# A nanobody at the N-terminal arginine of Cas2

An arginine near the start of the chain marks this site on the CRISPR-associated endoribonuclease Cas2 from *Rhabdonatronobacter sediminivivens*. All structures and binding outcomes described here are computed, and none comes from an experiment.

Target sequence: MAQRLLHVICYDISASRIRGRVAARLEARGVRVQRSVYELWLTTAQARRLGKELSGMLAPGDSLRIYPLSNRSLDRVQTKGPGLAPRALGDVLLF

Starting nanobody: QVQLVESGGGLVQAGGSLRLSCAASGRTFRTYDMGWFRQAQGKEREFVATIDWFDSSAYYTNSVKGRFTISRDDATNTVYLQMNSLKPEDTAIYYCAAGRPTGPYPGTKPEDYPYWGQGTQVTVSS

Predicted complex (target, then binder):
């Protein structure tokens, strides 16, 4: 079974409709760690397929970056400040 | 939060087949690795099969390879375990489990799965 790596997916998308579609696609498959930043455990082949899918949704001037993290690099990630508040789709009981 | 409900267990003769179902409710079923575990009387819960959240790649414990098939239907939020060529040693309570991907490989230990169903009994008579 192919090994997964943690991938950090970052985007800069101008149109709010496109940004919403990209966010919805990533949220269905990963963890949102910042406003336009997601983390997903993917194999290299899965990351390539996802990158192709997302790239097809972008308009001119939009950008997308996908960074694979080695296990050594992952151990060195620092987290500061509070995380994102749970979103309504992920928050069953925060009324 | 994810709720899991198994069905399809029962009594079957050796060599027979059963199909277990696991209905999942809750948010974002497609973001979970799904697994099947089993527990024979007096034994620890053991890994049977897992299916990858992204592309449905499957992994099996050696004793069931070639006989069992795990699958998922994201449209109905259901995971299946097709069990063929059943043997008396397959007798156990079968549990459906769900966990988010958090590491390099799908989990094969119960500790890797925070969400569990109630279990369904499978009894294989000789």
């Amino acid at each position: 079974m192919a090994q997964r790596l943690l991938h950090v997916i970052c985007y800069d998308i101008s149109a709010s409709r496109i940004r919403g579609r990209v966010a919805a696609r990533l949220e269905a498959r990963g963890v949102r760690v910042q406003r336009s930043v997601y983390e997903l455990w993917l194999t290299t082949a899965q990351a390539r397929r996802l990158g192709k899918e997302l790239s097809g949704m972008l308009a001119p001037g939009d950008s997308l970056r996908i960074y694979p993290l080695s296990n050594r690099s992952l151990d060195r990630v620092q987290t500061k400040g509070p995380g994102l508040a749970p979103r309504a789709l992920g928050d069953v009981l925060l009324f | 939060q994810v709720q899991l409900v198994e069905s399809g267990g029962g009594l079957v003769q050796a060599g027979g087949s059963l199909r277990l179902s696991c209905a999942a409710s809750g948010r974002t079923f497609r973001t979970y690795d799904m697994g099947w575990f089993r527990q024979a009387q007096g034994k620890e819960r053991e890994f049977v099969a897992t299916i990858d959240w992204f592309d449905s790649s499957a992994y099996y414990t050696n004793s069931v390879k070639g006989r069992f098939t795990i699958s998922r239907d994201d449209a109905t939020n259901t995971v299946y375990l097709q069990m063929n060529s059943l043997k008396p040693e397959d007798t156990a309570i079968y549990y459906c489990a769900a966990g988010r991907p958090t590491g390099p490989y799908p989990g094969t230990k119960p500790e890797d799965y925070p969400y569990w169903g109630q279990g369904t009994q499978v009894t294989v008579s000789s």

Numbering is sequential along each chain. The arginine, target R4, lies in a loop and initially forms salt bridges with binder D33 in CDR1 and D52 in CDR2. CDR2 also meets the target's helical residues R29, Q46, R49 and L50, while CDR3 lies against its N terminus and strand residue W41. Each trial alters the best design so far and is compared with it.

## CDR1 and the centre of the site

The T28->G variant is predicted to bind about as strongly as the starting design, which is retained. Neither residue at this CDR1 position touches the target consistently.

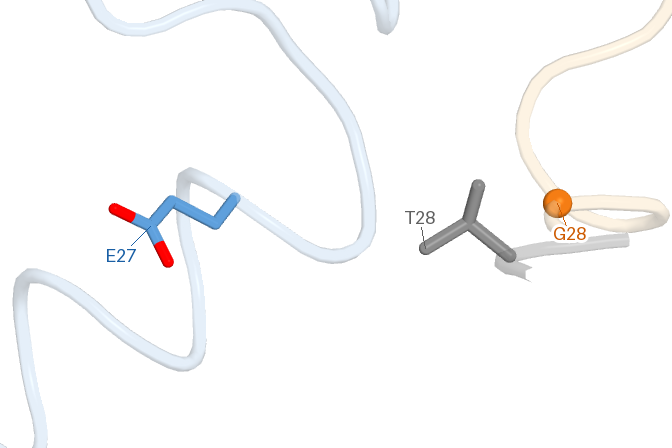
T28->G near target E27, with the old side chain gray, the new one orange and the target blue. The close-ups each come from a single predicted structure, whose polar contacts are dashed; the description keeps to bonds found in a majority of the models.

For W53->Y + T102->S, predicted binding improves, and both substitutions are carried forward. In CDR2, tryptophan packs on target R29 and L42; tyrosine keeps R29 and hydrogen-bonds to the backbone of target W41. CDR3 position 102 only grazes W41 before and after. The new bond is a plausible cause, but this trial cannot apportion credit.

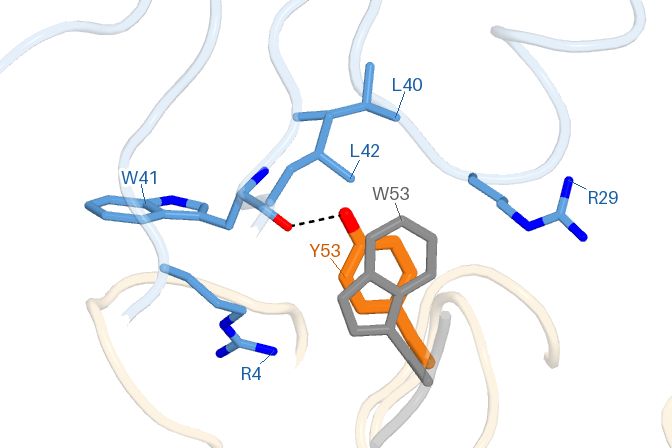
W53->Y with target R4, R29, L40, W41 and L42.

With D52->W, predicted binding suffers greatly. The aspartate pairs with target R4 and hydrogen-bonds to Q46, whereas the variant has no reliable pose. Losing a charge suited to both partners probably contributes.

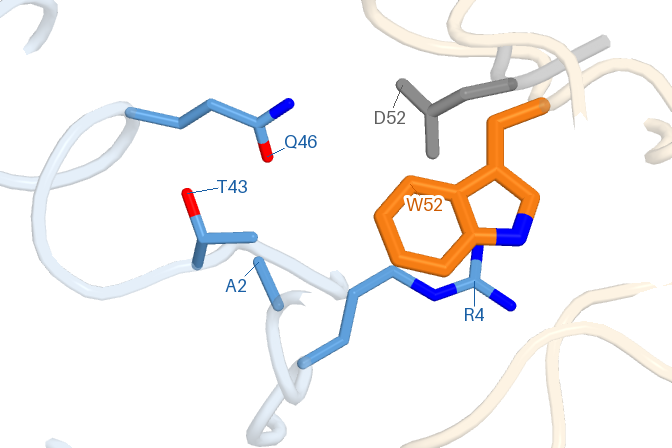
D52->W with target A2, R4, T43 and Q46.

When S102->N is introduced, predicted binding is essentially unchanged, and serine stays. Asparagine packs on target W41 and G90 and bonds to the G90 backbone. However, the pose shifts and binder P104 loses its backbone bond to target R4, so gains and losses may cancel.

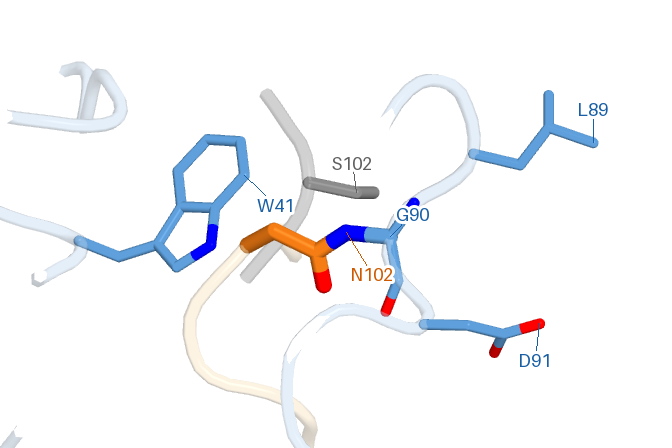
S102->N with target W41, L89, G90 and D91.

## The N-terminal loop and its surroundings

The Y59->R variant is predicted to bind more strongly and becomes the best design so far. This CDR2 tyrosine by now only brushes target M1. Arginine packs against it, as do binder D52 and S57, suggesting that a long, flexible side chain helps CDR2 settle around the methionine.

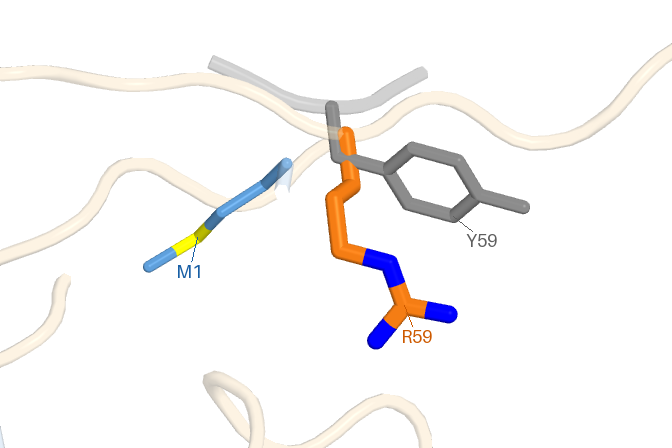
Y59->R with target M1.

For P106->I, predicted binding worsens. The CDR3 proline packs on target M1 and R4, but isoleucine scarcely reaches R4, and binder G103 loses its backbone bond to that arginine. Proline's rigid ring may hold the loop in shape.

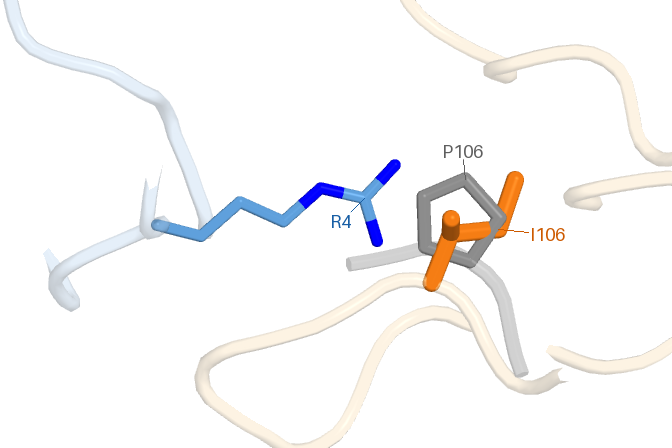
P106->I with target R4, the old binder superposed on the new pose.

With G103->Q, predicted binding also suffers. Glycine's backbone bond to target R4 gives way to marginal contact, the pose shifts, and binder D52 and S57 leave target M1. This part of CDR3 may need glycine's small size or conformational freedom.

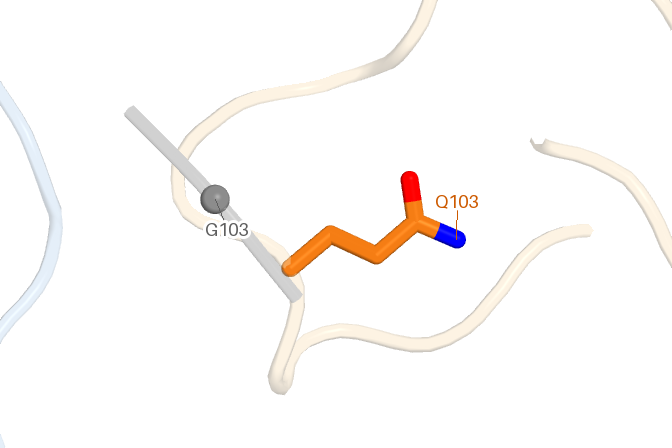
G103->Q, the old binder superposed on the new pose, with no target residue near enough to draw.

When D55->G + P106->G is introduced, predicted binding is greatly weakened. Binder position 55 gives up its hydrogen bond to target Q46 and salt bridge with R49, while position 106 loses its packing on M1 and R4. The salt bridge from binder D52 to R4 also disappears. Either glycine could be responsible.

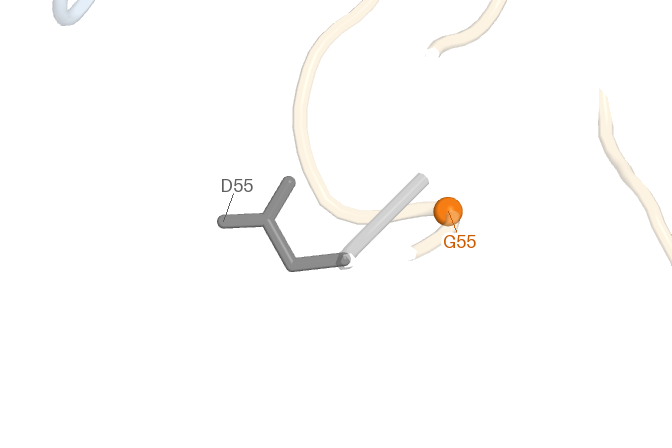
D55->G, the old binder superposed on the new pose, with no target residue near enough to draw.

## CDR2 against the helices and strand

The F54->L + S57->I variant is predicted to bind less strongly. Phenylalanine spans target R29, L42, Q46 and L50, while leucine reaches only R29 and Q46. Isoleucine extends position 57 from target M1 to R4 and T43, but this may not compensate for uncovering the hydrophobic patch.

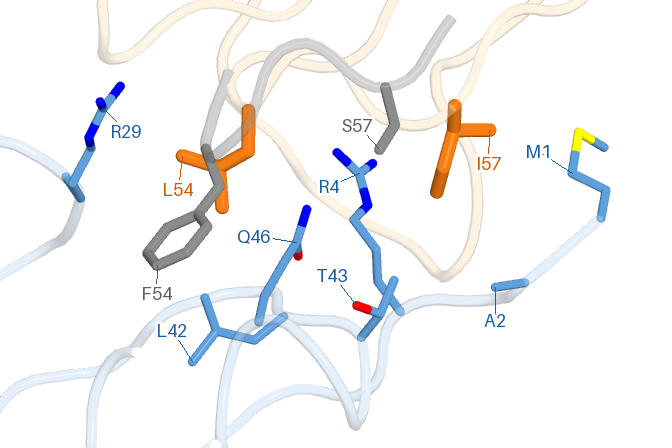
F54->L + S57->I with target M1, A2, R4, R29, L42, T43 and Q46.

For D52->S, predicted binding worsens sharply. Aspartate's contacts with target M1, R4 and Q46 give way to a complex that cannot be modelled with confidence. Since small serine and bulky tryptophan fare alike, the carboxylate itself appears to matter.

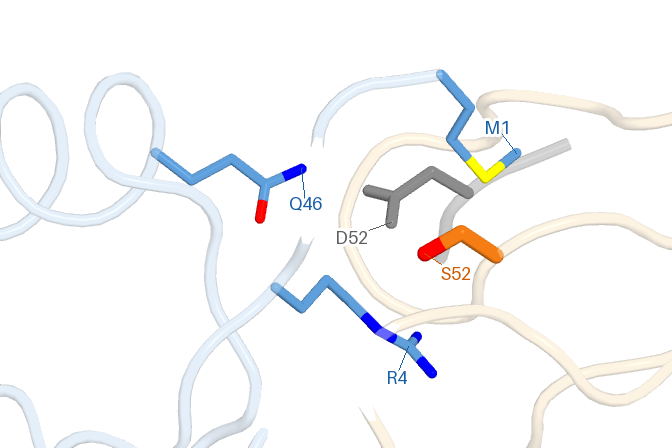
D52->S with target M1, R4 and Q46.

With D55->E + S57->M, predicted binding suffers. Glutamate keeps the charge but holds neither target Q46 nor R49, while methionine adds R4 to the M1 contact of position 57. Aspartate's shorter reach may suit this helix, although the two effects are not separated.

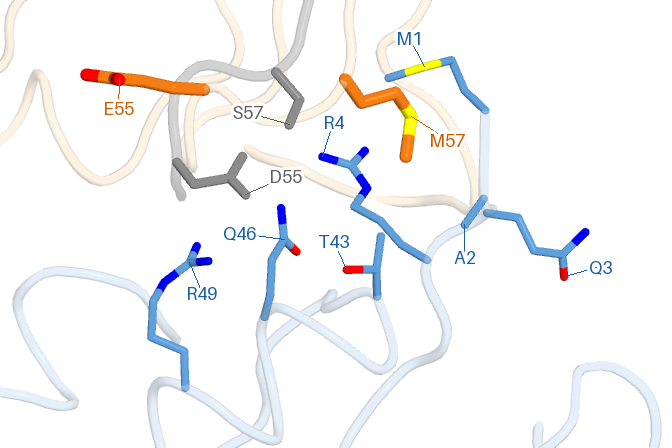
D55->E + S57->M with target M1, A2, Q3, R4, T43, Q46 and R49.

When Y53->L is introduced, predicted binding is weakened. Tyrosine packs on target R29 and W41 and bonds to the W41 backbone; leucine makes no lasting contact. It probably lacks both the reach and the polar tip this position uses.

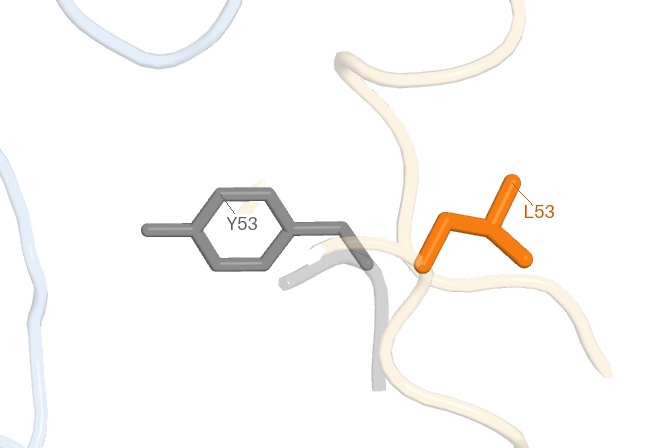
Y53->L, the old binder superposed on the new pose, with no target residue near enough to draw.

## Where the binder's loops meet

The Y53->F + P101->D variant is predicted to bind far less strongly. No dependable pose emerges. Phenylalanine lacks the hydroxyl available to bond to target W41, and aspartate puts a charge where the CDR3 proline packs on that tryptophan. Both changes could contribute.

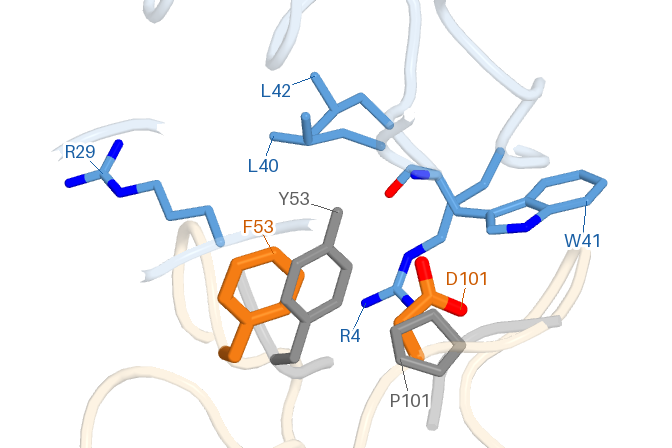
Y53->F + P101->D with target R4, R29, L40, W41 and L42.

For F54->L + Y105->W, predicted binding worsens greatly. Leucine again misses target L50. In CDR3, tyrosine's packing on target Q3 and backbone bond to R4 are exchanged for packing on R4 and a backbone bond to A2. The pose shifts and binder D55 loses its bond to target Q46, so the damage may extend beyond either position.

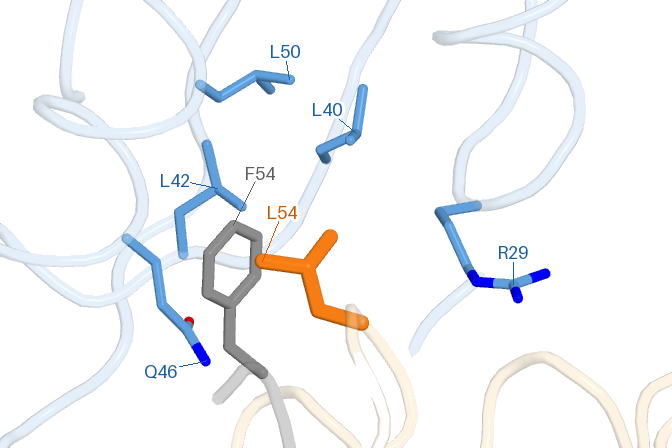
F54->L with target R29, L40, L42, Q46 and L50.

With Y53->F + P106->Y, predicted binding suffers. Phenylalanine packs on target R4, R29 and L42 without bonding to W41. Tyrosine 106 packs on and hydrogen-bonds to target R4 but leaves M1, and binder G103 loses its bond to R4. The new contacts seem a poor exchange.

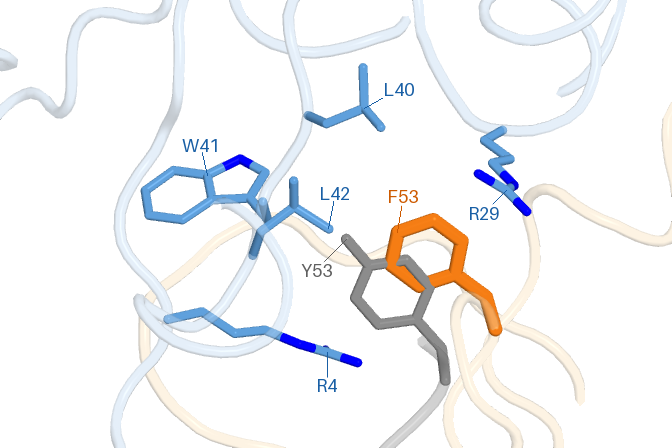
Y53->F with target R4, R29, L40, W41 and L42.

When Y105->V is introduced, predicted binding is weakened. The backbone bond to target R4 survives, but packing on Q3 does not, suggesting that the tyrosine ring makes a contribution of its own.

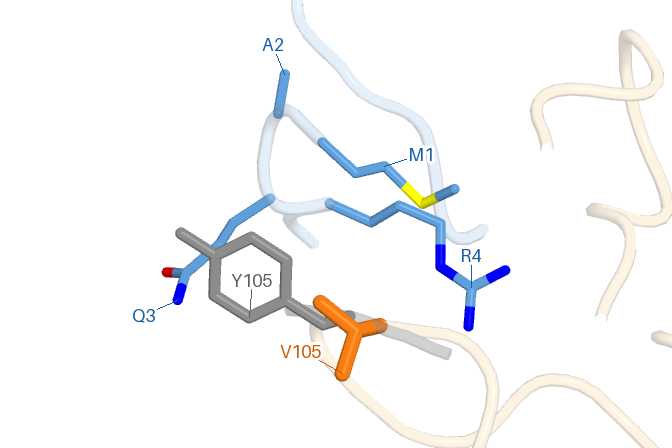
Y105->V with target M1, A2, Q3 and R4.

The T31->A variant is predicted to bind more strongly and is kept. Both residues pack on target R29 from CDR1, and binder R100 gains a hydrogen bond to the backbone of target G30. The smaller side chain may permit a closer fit, though the contacts do not establish how.

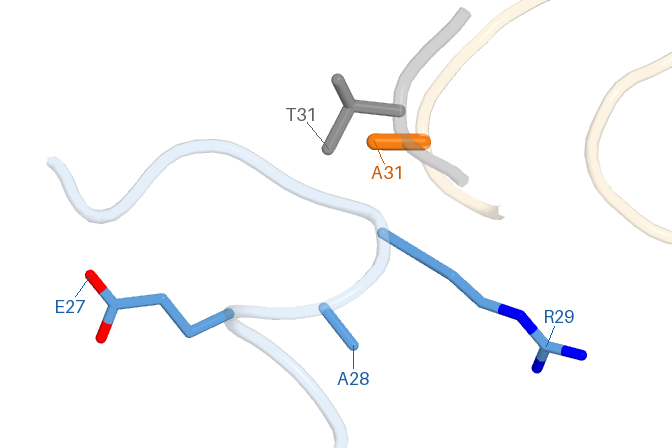
T31->A with target E27, A28 and R29.

## The interface as a whole

The best design overall carries T31->A + W53->Y + Y59->R + T102->S. It is predicted to bind far better than the starting nanobody, with moderate confidence in the modelled interface.

Final nanobody: QVQLVESGGGLVQAGGSLRLSCAASGRTFRAYDMGWFRQAQGKEREFVATIDYFDSSARYTNSVKGRFTISRDDATNTVYLQMNSLKPEDTAIYYCAAGRPSGPYPGTKPEDYPYWGQGTQVTVSS

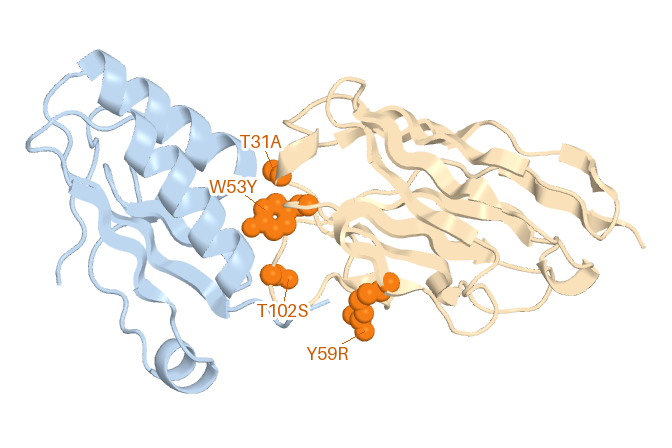
The final complex, with the target pale blue, the binder pale orange and side chains that differ from the start as orange spheres.

The predictions favor a binder that surrounds target R4 with acidic side chains and backbone hydrogen bonds. Binder D33 and especially D52 supply the charge, while G103, P104 and Y105 supply the backbone. Binder Y105 also covers target Q3, P106 covers M1 and R4, and P101 rests on W41.

In CDR2, they favor tyrosine at 53 for target R29 and the W41 backbone and, on evidence from paired substitutions only, phenylalanine at 54 for L42 and L50 and aspartate at 55 for Q46 and R49. Alanine is preferred to threonine at binder position 31. Arginine is preferred to tyrosine at 59, although its contact with target M1 is not evident in the final model.

Binder positions 28 and 102 tolerate the substitutions tried. The changes to avoid, on these predictions, are removing the charge at 52, replacing the aromatic rings at 53, 54 or 105 with aliphatic side chains, and disturbing G103 or P106, even where a replacement brings new contacts.